Designing an antibody Fv against a PIN domain-containing protein

The target is a PIN domain-containing protein from Pseudomonadota: MDVLVLDTNIVLDLWVYEDPATEPLRAALAEPRTVWLATDAMREELARVLAYPQIVKRLAARALPAGEVLAAFDRRVQIVSDASKAPYTCKDADDQKFIDLAVAHGAALLSKDAHVLSMARRLDRLGVRVSRQWPGALSPDAVSR

The starting Fv, numbered sequentially along each of VH and VL: VH: QVQLQESGAELVRPGASVKLSCKASGYTFNHFKENWVKQRPGQGLEWIGNINTLYDKVNYNQKFKDKATLTVDKSSNTAYIQLSSPTSEDSAVYYCTRHKPLAFYWGQGTTLTVSA VL: DIQLTQSPALMSASPGEKVTMTCSASSSVKEYYWYQQKPRSSPKPWIYLTRILGSGVPARFSGSGSGTSYSLTISSMEAEDAATYYCQQRKNKRPTFGGGTKLELK

Structure prediction before any mutation:
Amino acid sequence: MDVLVLDTNIVLDLWVYEDPATEPLRAALAEPRTVWLATDAMREELARVLAYPQIVKRLAARALPAGEVLAAFDRRVQIVSDASKAPYTCKDADDQKFIDLAVAHGAALLSKDAHVLSMARRLDRLGVRVSRQWPGALSPDAVSR
Amino acid sequence: QVQLQESGAELVRPGASVKLSCKASGYTFNHFKENWVKQRPGQGLEWIGNINTLYDKVNYNQKFKDKATLTVDKSSNTAYIQLSSPTSEDSAVYYCTRHKPLAFYWGQGTTLTVSA
Amino acid sequence: DIQLTQSPALMSASPGEKVTMTCSASSSVKEYYWYQQKPRSSPKPWIYLTRILGSGVPARFSGSGSGTSYSLTISSMEAEDAATYYCQQRKNKRPTFGGGTKLELK
């Protein structure tokens, strides 16, 4: 059983940009054993980001309303309660909630943020595998040796 | 494979403090949350408290705050519950639990009998 | 603490019948868990996070609900499903259990 936390940019790659690199993630999310966790705060962040000018342009080009992206999110995500702060602090404060949730559940964390990826070894010691892609391995650039 | 092995059944006199143990094996994470749950015969489940070694924090159900003391020995991967001044109300099966993502592990239970 | 009220406390069903039991919370929660317990055995995790079946749990089981009302459903009763079922919530890291629903084979 796979338990995932996705940062907002991964969700955009999946559904707004339809990045081919997300095809393995899309296949994994189609499997009933894959659980995608999020909080209300993460949903609110996605809603705000979908209103950014560059994202609005992309959605319009695809004839895809932001409401349809949020509906897809709501159908697939398991919403859970906020997590307590993890012992390690991310330099990007906006990403702290994703780390906190992943640590609380021992979930895999997908992120493209360099500050998150630089914590990969520390988070691995807490039971959280961090990667850019699914199925992910620790990136050599993301692991501070 | 995670396994939780609890200590054997105990028979104690009223007032004689007792300490029950729960040893985990097959657990590879450096940090864990250990819960204790009480079940009296013919009754439901009551959460006693937990130790969260990630935050070094112990949380108690208010009902058990003056009855139970939870400790952990990280080096032996063993959690403990100590019951002070036991009475017949403390006669129950005591379970320990640990959690992985969507995999909650329960010990087999320890029966405590406080003699009349 | 959030109180959970399970209903009914006792019920019976014949093989093949649909079974539904409920768990009501004193205030809104997002995370419900269900446990199956048979006599002389420890509780077994059955349903996680409201709707996610535990390993080895038969597909005839399902969980649903939101807010203060949650349910466990068996689409077609089998003899092995006779057990006591407990719900649990874990909001604010202070878990509480419901009083249980005992399901008997009719």

All structures and outcomes here are computed predictions, untested by experiment.

1. VH Phe29 rests on target Gly127 and VH Asn30 grazes target Arg125, both from CDR-H1, while VL Ile52 in CDR-L2 lies against target Met1 and Val35. True or false: VH F29K, VH N30S and VL I52F together are predicted to favor binding? True, and this design becomes the running best. The new VH residues only brush the same partners, while VL Phe52 meets target Val35 and Gln78. Its ring may cover that surface better, though no substitution can be credited alone.

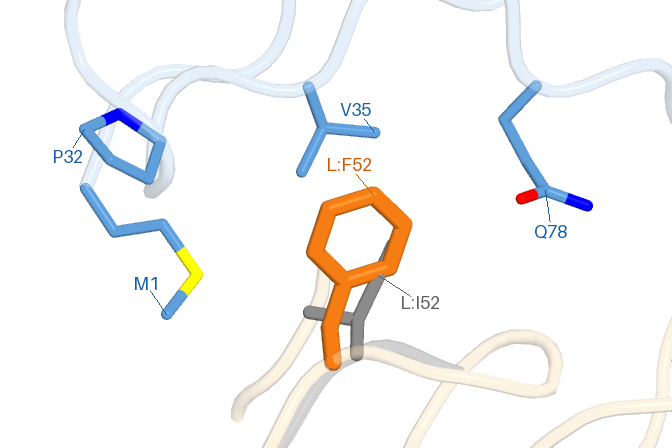
VL I52F near target Met1, Val35 and Gln78, with the old side chain gray, the new one orange and target residues blue. The close-ups each come from a single predicted structure, whose polar contacts are dashed; the text counts only contacts that most of the models share.

2. VL Lys93 in CDR-L3 hydrogen-bonds to target Ser84, whereas VH Lys100 in CDR-H3 and framework VL Tyr48 make no lasting contact. What consequence do VH K100Y, VL Y48V and VL K93D have? Predicted binding becomes stronger, and all three are kept. VH Tyr100 skims target Gly106 and Gly127, and neither new VL residue holds the target. Elsewhere, VH Tyr55 gains contact with target Lys85, and VL Lys30 with target Ser81, so the benefit may be indirect.

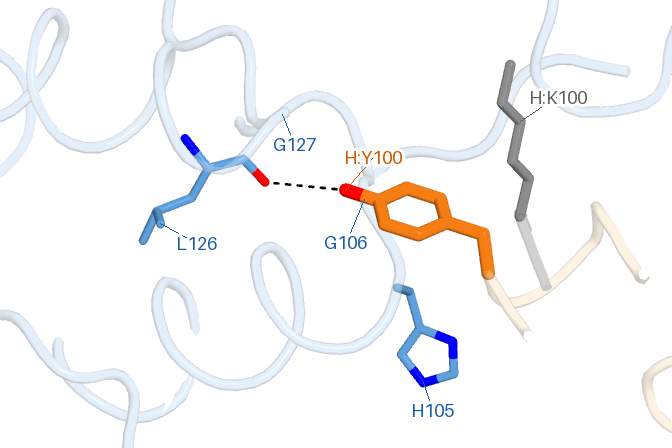
VH K100Y near target His105, Gly106, Leu126 and Gly127.

3. VH Leu102 in CDR-H3 touches target Met1 and Val3. Is VH L102V a help, a hindrance or neither? A help to predicted binding, and it joins the running best. Valine keeps only the Val3 contact, and VH Pro101 eases off target His105, but VL Val48 reaches target Met1 and VL Leu49 reaches target Leu37. A smaller hydrophobic side chain probably lets its neighbors settle closer.

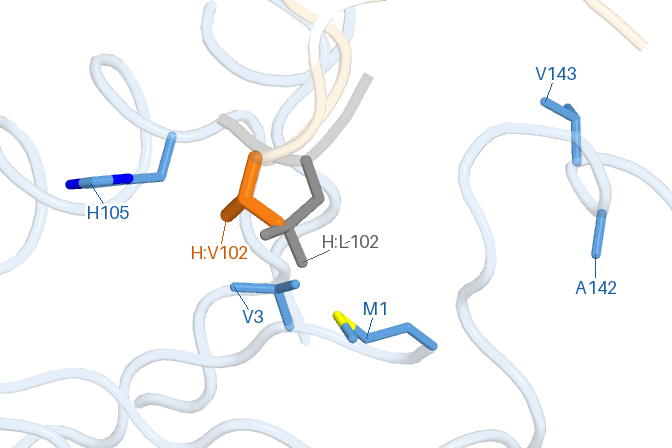
VH L102V near target Met1, Val3 and His105.

4. VL Glu31 in CDR-L1 lies along target Val80 and hydrogen-bonds to the backbone of target Ser81. True or false: relative to the running best, VL E31D would favor binding? False; it is predicted to disfavor binding and is dropped. Aspartate only grazes both residues, and VL Leu49 loses target Leu37. The charge is the same, so a side chain one carbon shorter probably lacks the reach.

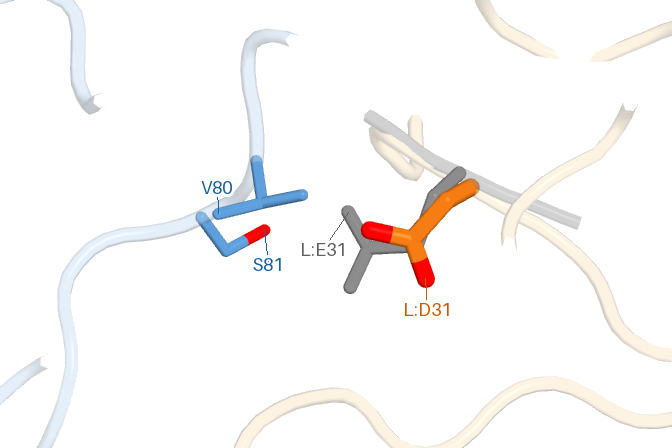
VL E31D beside target Val80 and Ser81.

5. VL Arg51 in CDR-L2 hydrogen-bonds to target Gln78 but sits near the like charge of target Arg76. What does VL R51T do to binding? Predicted binding becomes weaker, so arginine stays. Threonine hardly reaches Gln78, although VL Phe52 picks up target Met1. The long side chain's hydrogen bond seems to be worth more than any repulsion costs.

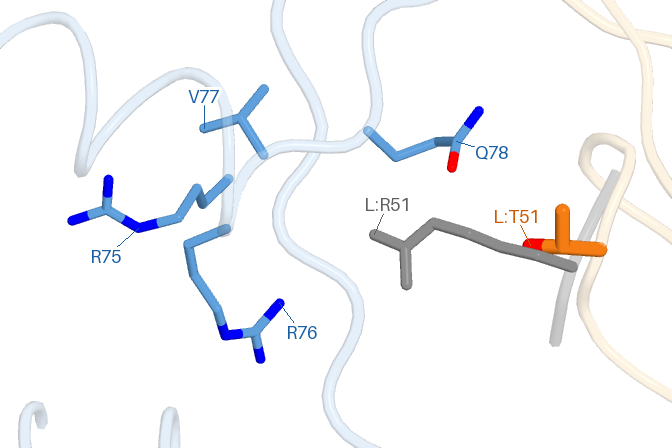
VL R51T near target Arg76 and Gln78.

6. VH Lys29 now rests on target Gly127, VH Val102 on target Val3, and VL Phe52 on target Val35 and Gln78. What is your verdict on VH K29L, VH V102S and VL F52V? A hindrance in the prediction, and none is kept. VH Leu29 loses its contact, VH Ser102 trades Val3 for glancing touches on target Met1 and His105, and VL Val52 retains only Val35. Thinner packing is the likely cause, but the three effects cannot be separated.

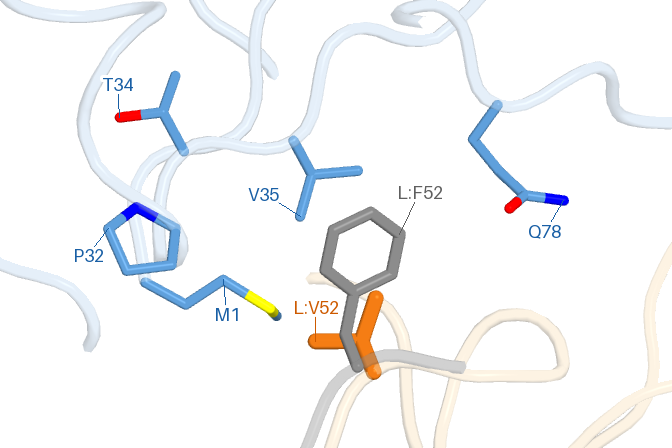
VL F52V near target Met1, Val35 and Gln78.

7. VH Pro101 in CDR-H3 only brushes target Val3, His105, Gly106 and Pro140. True or false: VH P101Q is expected to favor binding? True, giving a new running best. Glutamine fits against Val3, His105 and Gly106 and hydrogen-bonds to the latter two, including a backbone-to-backbone bond with His105. VH His31 also gains a bond to the backbone of target Leu126, while a few packing contacts elsewhere lapse. Proline lacks a backbone NH, so replacing it plausibly frees the loop to pair with the target.

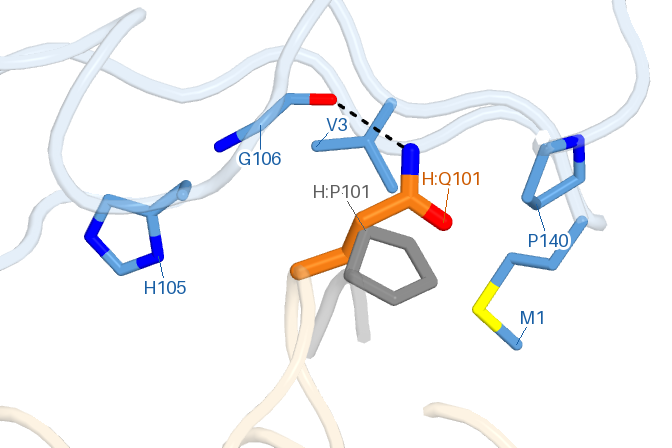
VH P101Q near target Val3, His105, Gly106 and Pro140.

8. VH Gly26 in CDR-H1 has no stable contact, and VH Leu54 in CDR-H2 touches target Pro87. VL Lys30 in CDR-L1 forms a salt bridge with target Asp40 while lying across target Ile79 and Val80. What follows from VH G26Q, VH L54F and VL K30Q? Predicted binding becomes much weaker, and the design is discarded. VH Gln26 finds no partner, VH Phe54 adds target Val103 and Leu126, and VH His31 loses its bond to Leu126. VL Gln30 keeps the packing but offers Asp40 only a neutral hydrogen bond, making the lost charge one suspect.

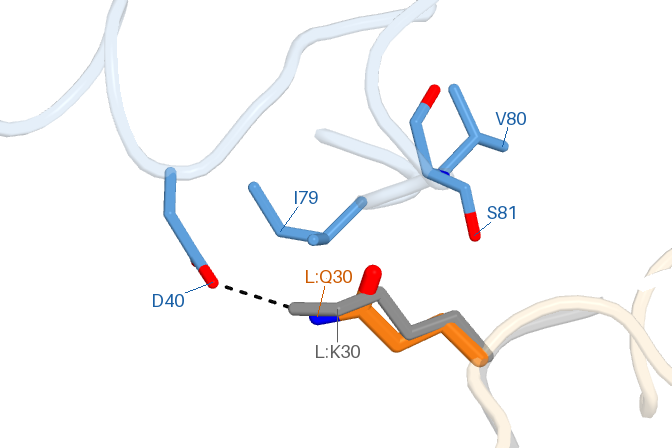
VL K30Q beside target Asp40, Ile79, Val80 and Ser81.

9. VL Lys30 pairs with target Asp40, VL Glu31 holds target Val80 and Ser81, and VL Phe52 covers target Val35 and Gln78. Would VL K30R, E31Y and F52L help, hinder or do neither? They greatly hinder predicted binding and are dropped. No reliable binding arrangement emerges, so new contacts cannot be read. Arginine preserves the positive charge, so charge at VL position 30 is apparently not enough when shape and neighboring residues change.

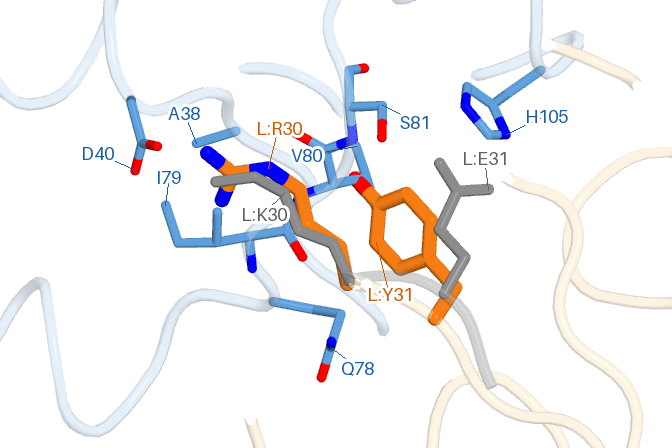
VL K30R and E31Y, laid onto the earlier design's pose, near target Asp40, Ile79, Val80 and Ser81.

10. VH Tyr27 in CDR-H1 has no regular partner, while VL Lys30 and Arg51 bond to target Asp40 and Gln78, respectively. True or false: VH Y27W, VL K30L and VL R51W would favor binding? False; predicted binding suffers heavily, and the running best stands. The Fv cannot be placed on the target with confidence. Swapping two polar anchors for largely hydrophobic side chains may be responsible.

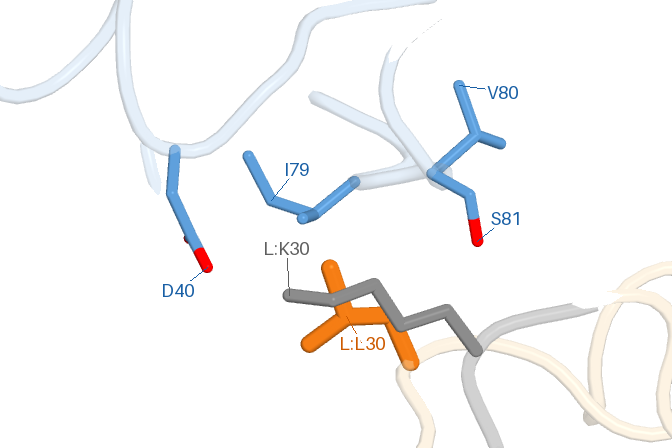
VL K30L near target Asp40, Ile79, Val80 and Ser81.

11. VL Glu31 still touches target Val80 and bonds to the backbone of target Ser81. What consequence does VL E31I have on its own? Predicted binding becomes far weaker, so glutamate remains. The modelled placement is too uncertain to show contacts. Isoleucine is branched and its side chain cannot hydrogen-bond; together with the aspartate result, this suggests that the site needs both reach and a polar tip.

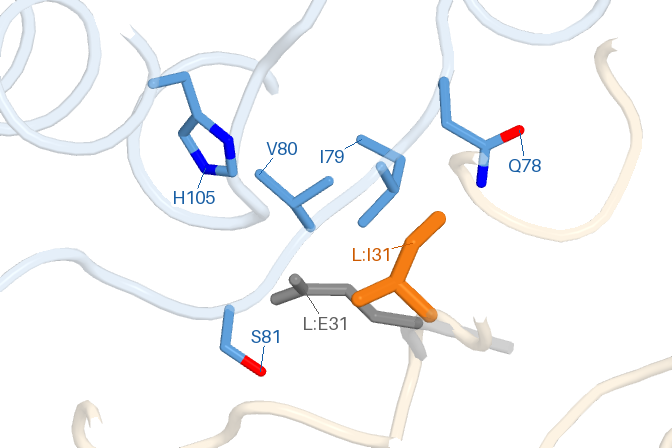
VL E31I near target Ile79, Val80 and Ser81.

12. VH Tyr27 makes no sustained contact with the target. Is removing its hydroxyl through VH Y27F a help, a hindrance or neither? Neither, really, as predicted, and the running best is unchanged. Phenylalanine also finds no partner. VH His31 loses its bond to target Leu126 and VH Gln101 its packing against target Gly106, with little apparent cost.

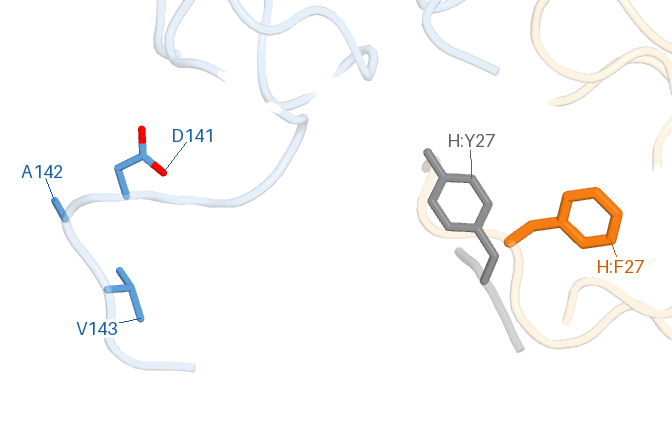
VH Y27F with target Asp141, Ala142 and Val143.

13. VH L27 would remove the ring as well, so consider VH Y27L at the same unengaged tyrosine. True or false: it would favor binding? False; predicted binding is about the same, and tyrosine stays. Leucine makes no lasting contact either, while VH Ser30 loses a bond to the backbone of target Arg125 and VH Gln101 loosens from target Gly106. The position seems tolerant because it contributes little directly.

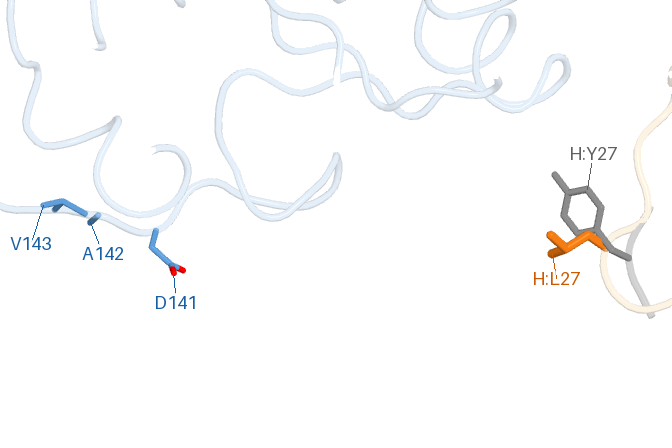
VH Y27L with target Asp141, Ala142 and Val143.

14. VH Lys29 touches target Gly127, VH Gln101 grips target Val3, His105 and Gly106, and VL Lys30 pairs with target Asp40. What do VH K29F, VH Q101G and VL K30Y do? Predicted binding becomes much weaker, and none is kept. VH Phe29 still meets Gly127, but VH Gly101 retains only the backbone-to-backbone bond with His105. VL Tyr30 packs broadly and hydrogen-bonds to Asp40 without a salt bridge. The Fv shifts, losing CDR-H1 bonds to target Arg125 and Leu126, perhaps because two anchors weaken at once.

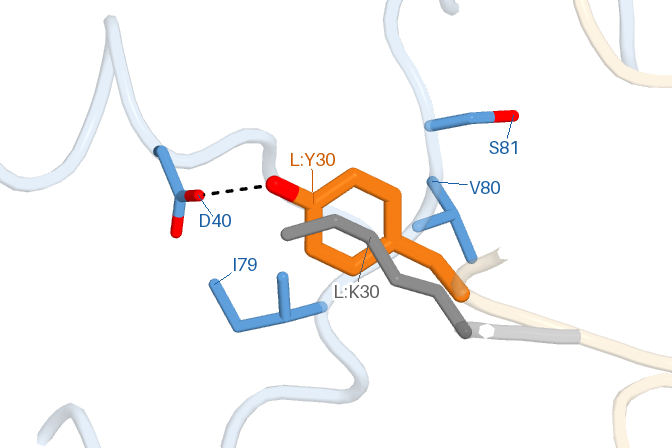
VL K30Y beside target Asp40, Ile79, Val80 and Ser81.

15. VH Gln101 engages target Val3, His105 and Gly106, while VL Tyr32 in CDR-L1 and VL Pro95 in CDR-L3 have no steady partners. What is your verdict on VH Q101R, VL Y32L and VL P95S? Neither help nor hindrance in the prediction, so they are not adopted. VH Arg101 keeps the packing and the His105 bonds and adds target Leu138, but lacks the Gly106 bond. The new VL residues remain unengaged, and VL Glu31 loses its bond to target Ser81. Gains and losses may roughly cancel.

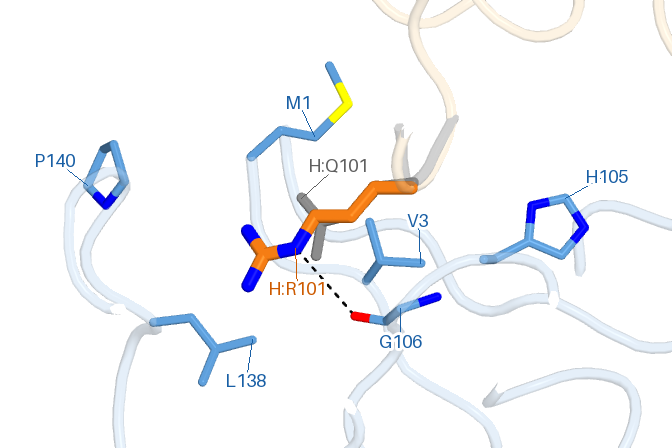
VH Q101R near target Val3, His105, Gly106 and Leu138.

The best overall is design 7, confidently modelled and predicted to bind far better than the starting Fv. It carries VH F29K, N30S, K100Y, P101Q and L102V, with VL Y48V, I52F and K93D.

Its sequence is: VH: QVQLQESGAELVRPGASVKLSCKASGYTKSHFKENWVKQRPGQGLEWIGNINTLYDKVNYNQKFKDKATLTVDKSSNTAYIQLSSPTSEDSAVYYCTRHYQVAFYWGQGTTLTVSA VL: DIQLTQSPALMSASPGEKVTMTCSASSSVKEYYWYQQKPRSSPKPWIVLTRFLGSGVPARFSGSGSGTSYSLTISSMEAEDAATYYCQQRKNDRPTFGGGTKLELK

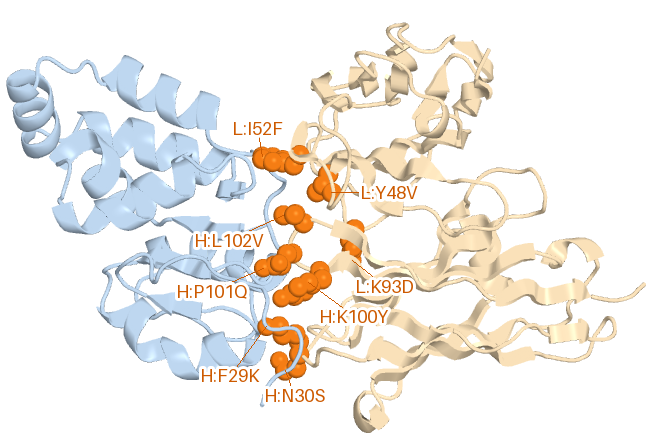
The whole final complex, with the target pale blue, the binder pale orange and side chains that differ from the start as orange spheres.

The predictions favor a long polar side chain at VH position 101, glutamine or possibly arginine, that packs against target Val3, His105 and Gly106 while its backbone pairs with His105. Beside it, they prefer compact, hydrophobic VH Val102 against target Val3 and Leu37. VH Ser30, His31 and Tyr55 add hydrogen bonds to the target backbone at Arg125, Leu126, Ser84 and Lys85, whereas VH position 27 tolerates phenylalanine or leucine.

On VL, the predictions favor long, charged side chains: Lys30 for target Asp40, Glu31 for target Val80 and Ser81, and Arg51 for target Gln78. VL Phe52 appears to suit target Val35 and Gln78, though it is never varied alone. Avoid shortening VL Glu31 or Arg51, making VL position 31 hydrophobic, or restoring proline at VH position 101. Be wary, too, of replacing VL Lys30: every design that does so fares far worse in the predictions, although each carries other substitutions.